# A minibinder against a thioesterase-like domain

The binder covers a patch of strands on the target, together with a neighbouring loop and helix, where aromatic side chains lie among charged ones. The target is a fluoroacetyl-CoA-specific thioesterase-like domain-containing protein from Eubacteriales, possibly just one domain of it.

Target sequence: MLETGIRGEAKEVVSESNSAQAMKSGELKVYATPSMIALMEQAAYKSVAAELEEGKGTVGTLMNVSHISATPLGMEVTAKSELVEIDRKRLVFKVEAFDERGRIGEGTHERFMIDNEKFQEKANNK

Starting binder, 66 residues: GPPLSPEEQAELEAAKAELDALAEEVIAAGGDKKAKKELIDQMYEIADKLGDDLYSVPLMSKAYHA

A model of the two together, with the target as the first chain:
């Protein structure tokens, strides 16, 4: 049942491939902001997937977050999400991220429910 | 899929124009929460008829944030 309070989680280890240098979002070998954002999205969209009808999914429409602490290579990062608002097809998540020393990011993420096949077809024919 | 008839294409374009107009009306409502809710309800109905969430979702998101 799709309801507020649903929580999600996703983890990864910081490596060169998800570093700012590799992502071309900075020059340093630290966890990239876009990588944190992607992990937050992963936590959120997967957290509701089982509650949707087969063939339904979501697309991201807003990511409003702060990346407040740098994380070195080799540390594990964890993104956490909570579904805090549902209005018809619109979903609002609170998102956070943590490394082994504490919180490294937080904010709000929004997604809209869509039909996967139809949306993909429209995107391909844009 | 099969090509749309001229009538079907005109209906899709009219639905898109109506969604655009409704989004502008939400913006013009200037924080009137009741008007905003009514207009977004109308947008959902038009979006369902249009059947093109690639088009409608960005407009809906914009309306929610107006």
């Amino acid at each position: 049942m799709l309801e507020t309070g649903i929580r999600g989680e996703a983890k990864e280890v910081v490596s060169e491939s998800n570093s700012a240098q590799a992502m071309k979002s900075g020059e340093l070998k630290v966890y990239a902001t876009p990588s944190m954002i992607a992990l937050m999205e992963q936590a959120a969209y997967k957290s509701v997937a089982a509650e949707l009808e087969e063939g339904k999914g979501t697309v991201g429409t807003l990511m409003n977050v702060s990346h407040i602490s740098a994380t070195p290579l080799g540390m594990e990062v964890t993104a956490k999400s909570e579904l805090v608002e549902i209005d018809r097809k619109r979903l609002v998540f609170k998102v956070e991220a943590f490394d082994e020393r504490g919180r490294i990011g937080e904010g709000t993420h929004e997604r809209f429910m869509i039909d996967n096949e139809k949306f993909q077809e429209k995107a391909n024919n844009k | 899929g099969p090509p749309l008839s001229p009538e079907e294409q005109a209906e899709l374009e009219a639905a898109k124009a109506e969604l655009d107009a409704l989004a502008e009306e939400v913006i013009a409502a200037g924080g009137d929460k009741k008007a905003k809710k009514e207009l977004i309800d109308q947008m959902y109905e038009i979006a369902d008829k249009l059947g093109d969430d690639l088009y409608s979702v960005p407009l809906m998101s914009k309306a929610y944030h107006a």

All structures here are computed, and the effect of each change is inferred from them rather than measured.

At the start, the binder's second helix sets Asp41 and Tyr44 against the target loop around Arg88. Its third helix runs across the target's Phe112, with Leu54 reaching the target helix. Each mutant is built on and compared with the reference, the best design so far.

## The third helix and its neighbours

I need a binder at least as good as the reference. Does the mutant with L54M and Y64F clear that bar?

Result: No, it is predicted to fall far short. Met54 keeps leucine's partners, but Phe64, further along the third helix, lacks tyrosine's hydroxyl and loses its hydrogen bonding to the target's Asp87. That loss may matter, though the two changes cannot be separated.

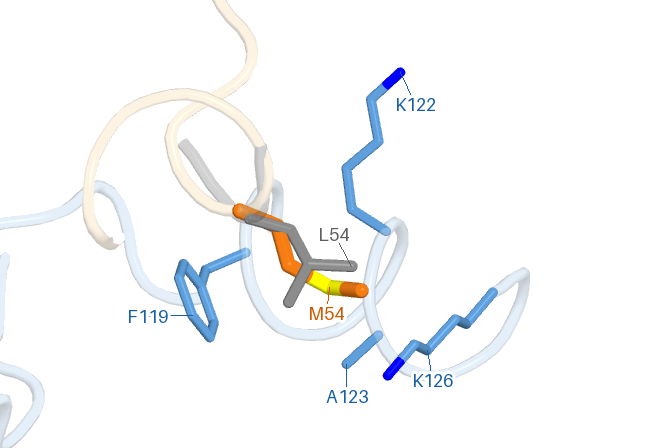
L54M beside target Phe119, Lys122, Ala123 and Lys126, with the old side chain gray, the new one orange and the target's residues blue. Here and below, any dashes link polar atoms that lie close in one sampled model; only those that persist from model to model count as bonds in the text.

Which direction does affinity move with D52E and H65R?

Result: Steeply downward, by prediction. In the reference, the binder's loop residue Asp52 touches target Lys122, and His65 on the third helix hydrogen-bonds to target Glu110. The mutant cannot be placed reliably on the target, so contacts offer no explanation.

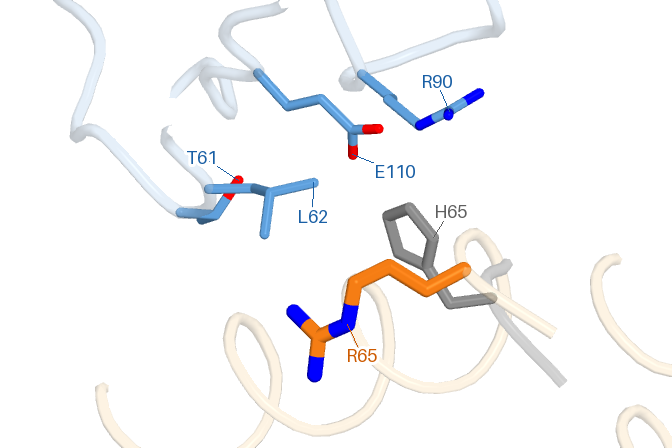
H65R near target Thr61, Leu62, Arg90 and Glu110.

Would Y44W and L54F be worth keeping?

Result: Yes, predicted binding improves, and this mutant becomes the reference. Trp44 gives up a hydrogen bond to the backbone of target Asp87, stays against Arg88 and Lys89, and newly reaches Phe112. Phe54 meets the same target residues as leucine: Phe119, Lys122, Ala123 and Lys126. Broader aromatic surfaces may fit better, but neither change can be credited alone.

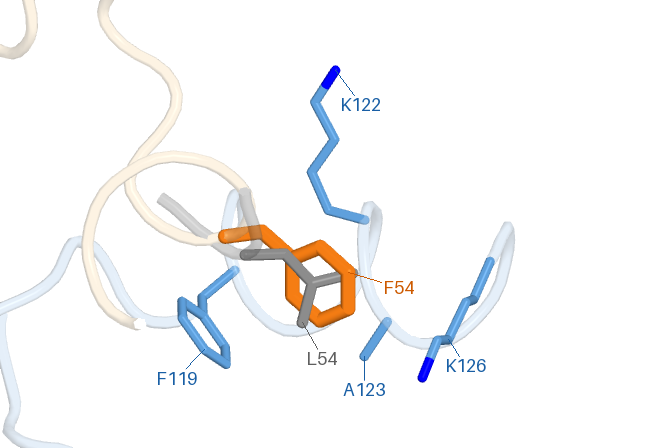
L54F beside target Phe119, Lys122, Ala123 and Lys126.

## Around the target's Asp87

True or false: I40W weakens binding.

Result: True, it is predicted to become much weaker. Ile40, on the second helix, only grazes target Arg88. Tryptophan hydrogen-bonds to target Asp87, while the binder's Tyr64 loses its own bond there, and Met60 and Ser61 leave target Phe112. The bulky ring seems to disturb the third helix's seating.

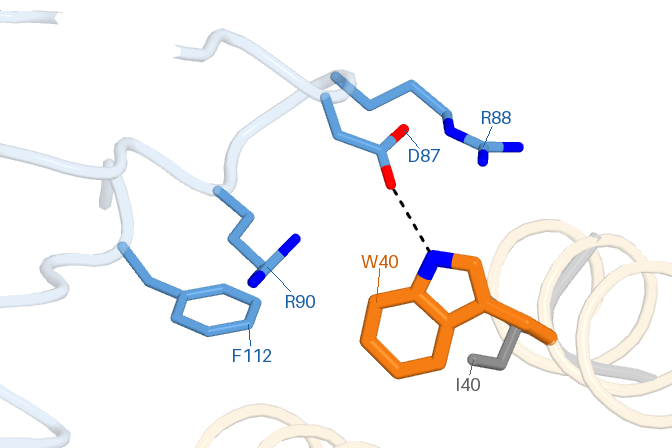
I40W near target Asp87, Arg88, Arg90 and Phe112.

Does Y64H at least match the reference?

Result: No, its predicted binding falls short. Tyr64 hydrogen-bonds to target Asp87 and rests against Asp87, Arg90 and Phe112. Histidine retains only Arg90, probably because its smaller ring cannot span the site.

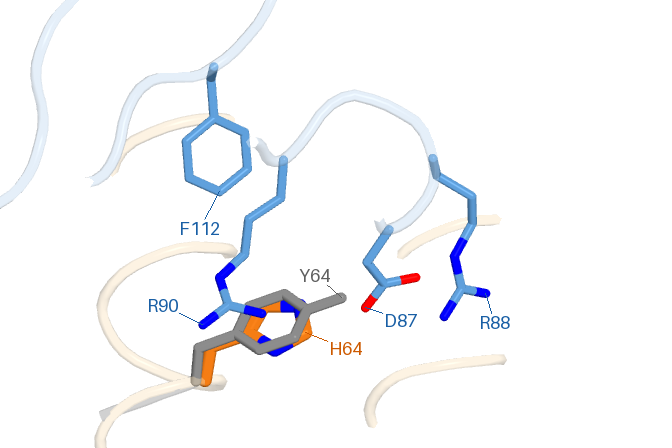
Y64H among target Asp87, Arg88, Arg90 and Phe112.

## The target's helix and basic loop

Which way does D52Q move affinity?

Result: Far downward, as modelled. In the current reference, Asp52 lies against target Lys122 and forms a salt bridge with it. Neutral glutamine hardly meets that lysine, suggesting that the charge matters.

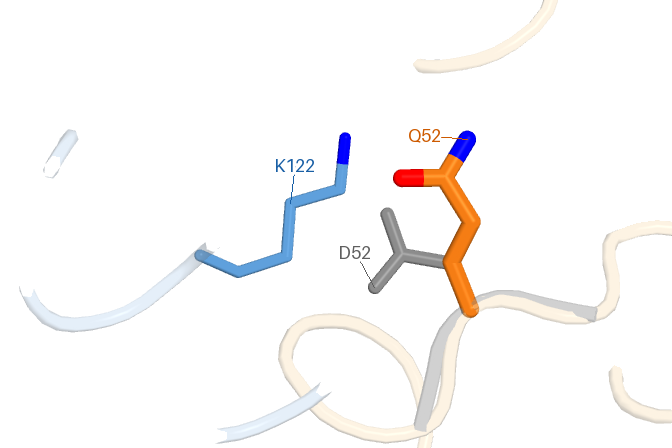
D52Q beside target Lys122.

If D41E and D52E were adopted, would they help?

Result: No, computed binding declines sharply. Both longer acids keep their salt bridges, Glu41 to target Arg88 and Glu52 to target Lys122. However, Glu52 no longer nestles against the lysine, and the binder's Ser61 loses target Phe112. Preserving charge is apparently not enough at one or both positions.

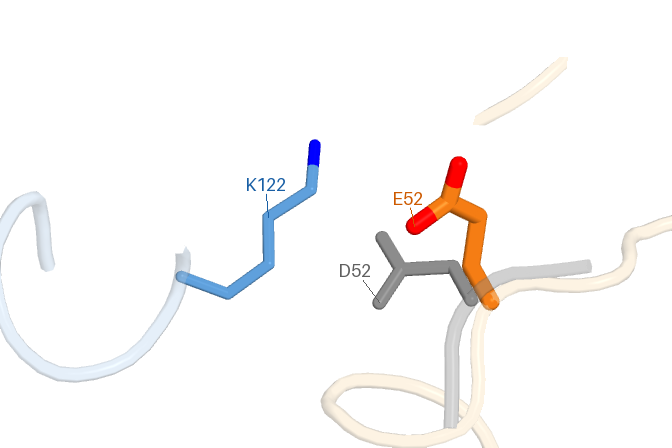
D52E beside target Lys122.

True or false: I40V with F54L makes a weaker binder.

Result: True, the prediction is weaker. Val40, like isoleucine, only brushes target Arg88. Leu54 keeps target Phe119, Lys122 and Ala123 but loses Lys126. This hints that phenylalanine's reach is useful, though I40V may contribute to the decline.

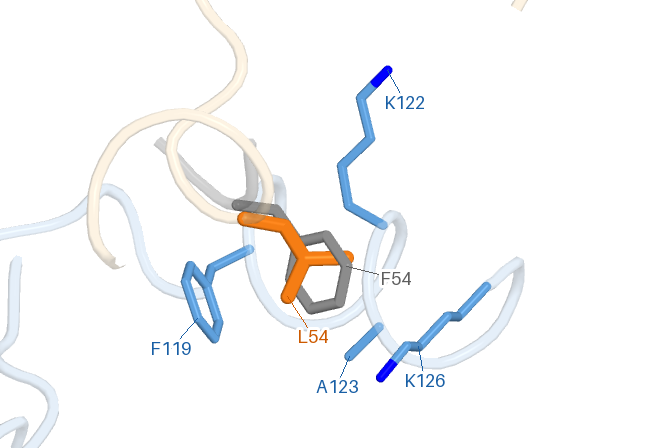
F54L beside target Phe119, Lys122, Ala123 and Lys126.

## The target's strands and their borders

Does the mutant with D53H and S61M hold its own against the reference?

Result: No, it is expected to fall well short. Both changes sit on the third helix. His53 replaces a salt bridge to target Lys89 with a hydrogen bond and side-chain contact. Met61 trades target Phe112 for Leu62, and the binder's His65 loses its packing against target Glu110. Either change could be responsible.

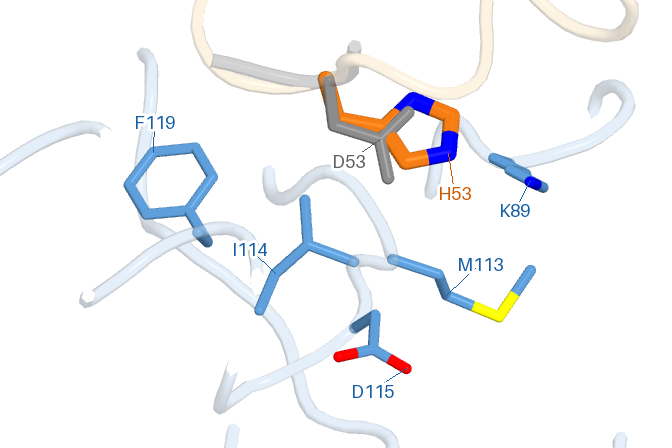
D53H near target Lys89, Ile114, Asp115 and Phe119.

Where does affinity go with W44H and Y64G?

Result: Sharply downward, in the prediction. In the reference, Trp44 and Tyr64 together cover target Asp87 through Arg90, as well as Phe112. No dependable bound arrangement emerges for the mutant, so blaming the lost aromatic surface is only an inference.

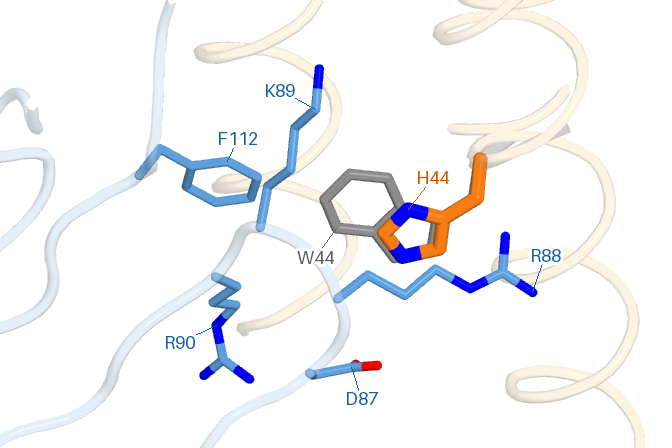
W44H near target Arg88, Lys89, Arg90 and Phe112.

Is H65N worth adopting?

Result: Yes, modelled binding improves, and Asn65 joins the reference. Asparagine keeps the hydrogen bond to target Glu110 while shedding histidine's packing against Leu62 and Glu110. A compact amide may fit more comfortably, but the contacts alone do not explain the gain.

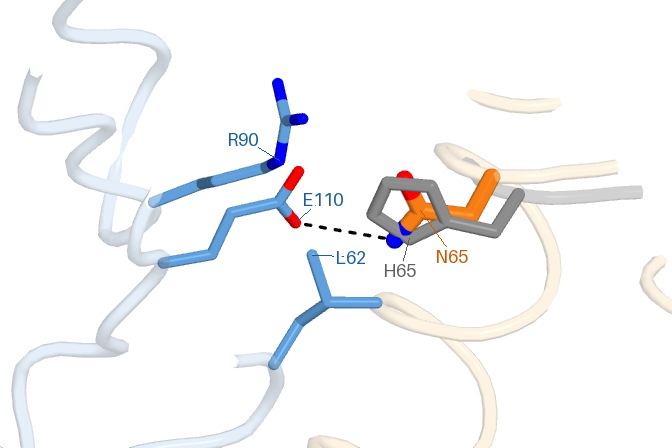
H65N near target Leu62, Arg90 and Glu110.

True or false: Y64M with N65S weakens binding.

Result: True, and the predicted loss is large. Met64 still lies against target Asp87 and Arg90 but lacks tyrosine's hydrogen bond to Asp87. The shorter Ser65 scarcely reaches target Glu110 and loses that bond too. These polar links plausibly secure this end of the helix.

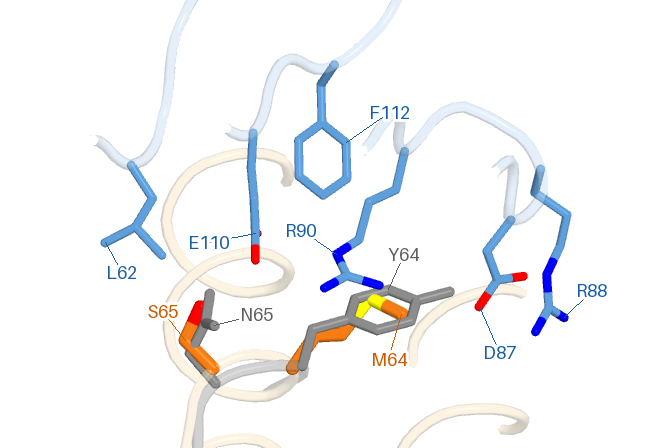
Y64M and N65S near target Leu62, Asp87, Arg90 and Glu110.

## From the target's Phe112 to its helix and loop

Do S56M and M60I together meet the bar set by the reference?

Result: Yes, they are predicted to surpass it, and both are carried forward. On the third helix, Ser56 has no steady partner, whereas methionine lightly touches target Lys89 and Phe112. Ile60 keeps Met60's contact with Phe112, and the binder's Trp44 gains target Arg90. More nonpolar surface near Phe112 may help, though each change's share is unknown.

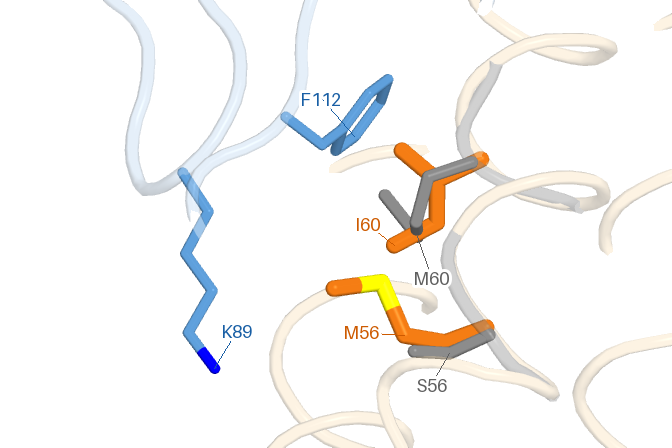
S56M and M60I beside target Lys89 and Phe112.

In which direction does F54D shift affinity?

Result: Downward, by a wide predicted margin. Phe54 covers target Phe119, Lys122, Ala123 and Lys126, while aspartate reaches only Lys122. Despite the lysines' charge, this patch seems to prefer a nonpolar partner, probably because their hydrocarbon stems help line it.

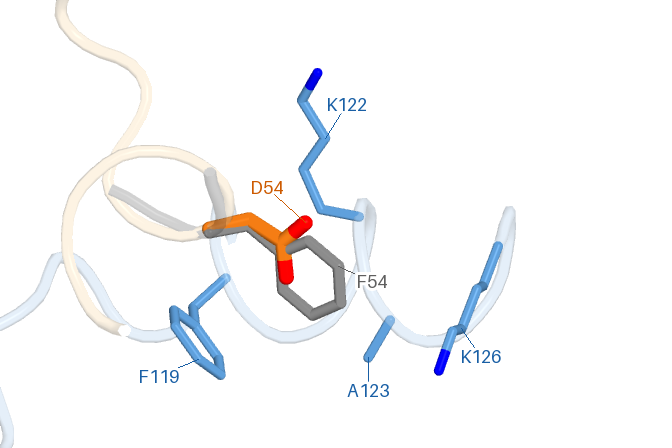
F54D beside target Phe119, Lys122, Ala123 and Lys126.

Would S61F be worth keeping?

Result: No, computed binding declines. In this reference, Ser61 hydrogen-bonds to target Glu110 and touches Phe112. Phenylalanine keeps Phe112 and adds target Thr61 and Leu62, but forfeits the bond. The extra contact apparently does not repay the lost hydroxyl or added bulk.

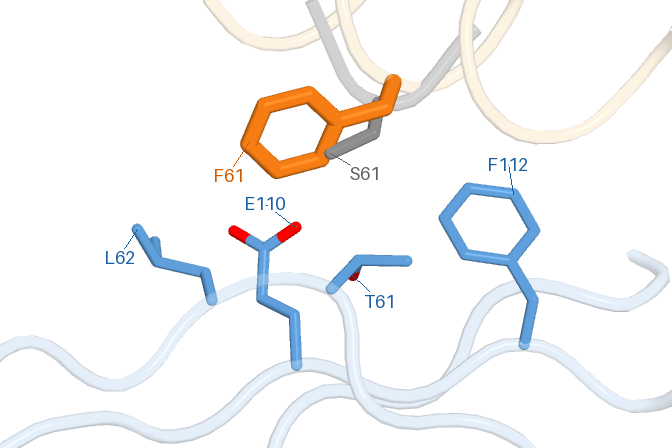
S61F near target Thr61, Leu62, Glu110 and Phe112.

True or false: D41A with D53E gives a weaker binder.

Result: True, it is expected to be weaker. Ala41 loses the salt bridge to target Arg88. Glu53 keeps its bridge to target Lys89 and its contact with Ile114, and adds a hydrogen bond to the backbone of Asp115. The missing bridge is a likely cause, but is not tested alone.

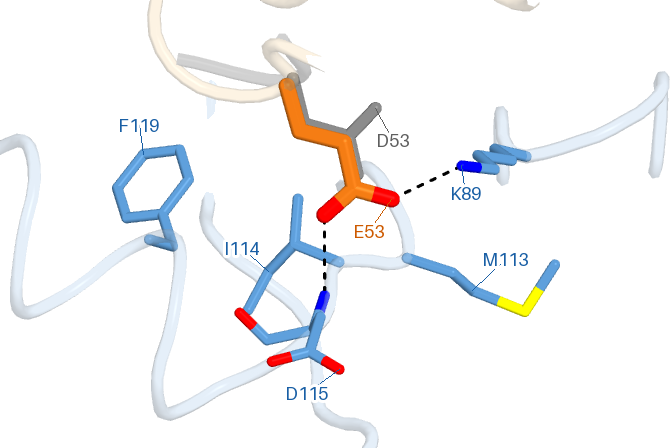
D53E near target Lys89, Ile114, Asp115 and Phe119.

## The whole interface

The best design carries Y44W, L54F, S56M, M60I and H65N. It is predicted to bind far better than the start, with a confidently modelled interface.

Final binder: GPPLSPEEQAELEAAKAELDALAEEVIAAGGDKKAKKELIDQMWEIADKLGDDFYMVPLISKAYNA

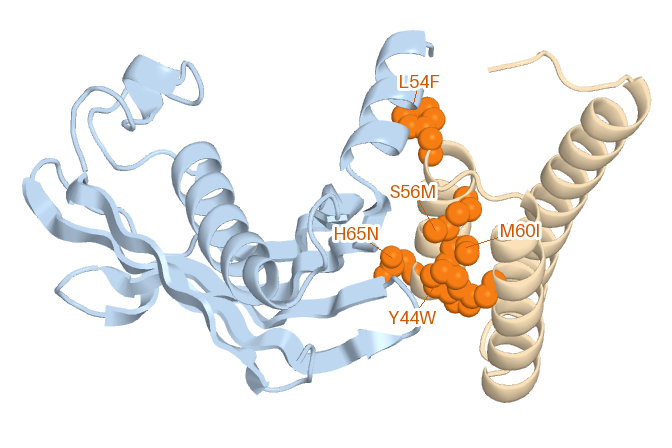
The final complex, with the target pale blue, the binder pale orange and side chains that differ from the start as orange spheres.

The predictions favor large aromatics at three binder positions: Trp44 over the target's basic loop and Phe112, Phe54 against its helix, and Tyr64 hydrogen-bonded to its Asp87. Between them, the binder's nonpolar Val57 and Ile60 cover target Phe112, with Met56 nearby.

Around this core, they favor aspartates at binder positions 41, 52 and 53, paired with target Arg88, Lys122 and Lys89 respectively. Only position 52 has support from a single change. Small polar side chains, the binder's Ser61 and Asn65, suit target Glu110.

The predictions argue against bulk at binder positions 40 and 61, an acid at 54, neutralizing Asp52 and probably lengthening it, and giving up the hydrogen bonds made by 64 and 65.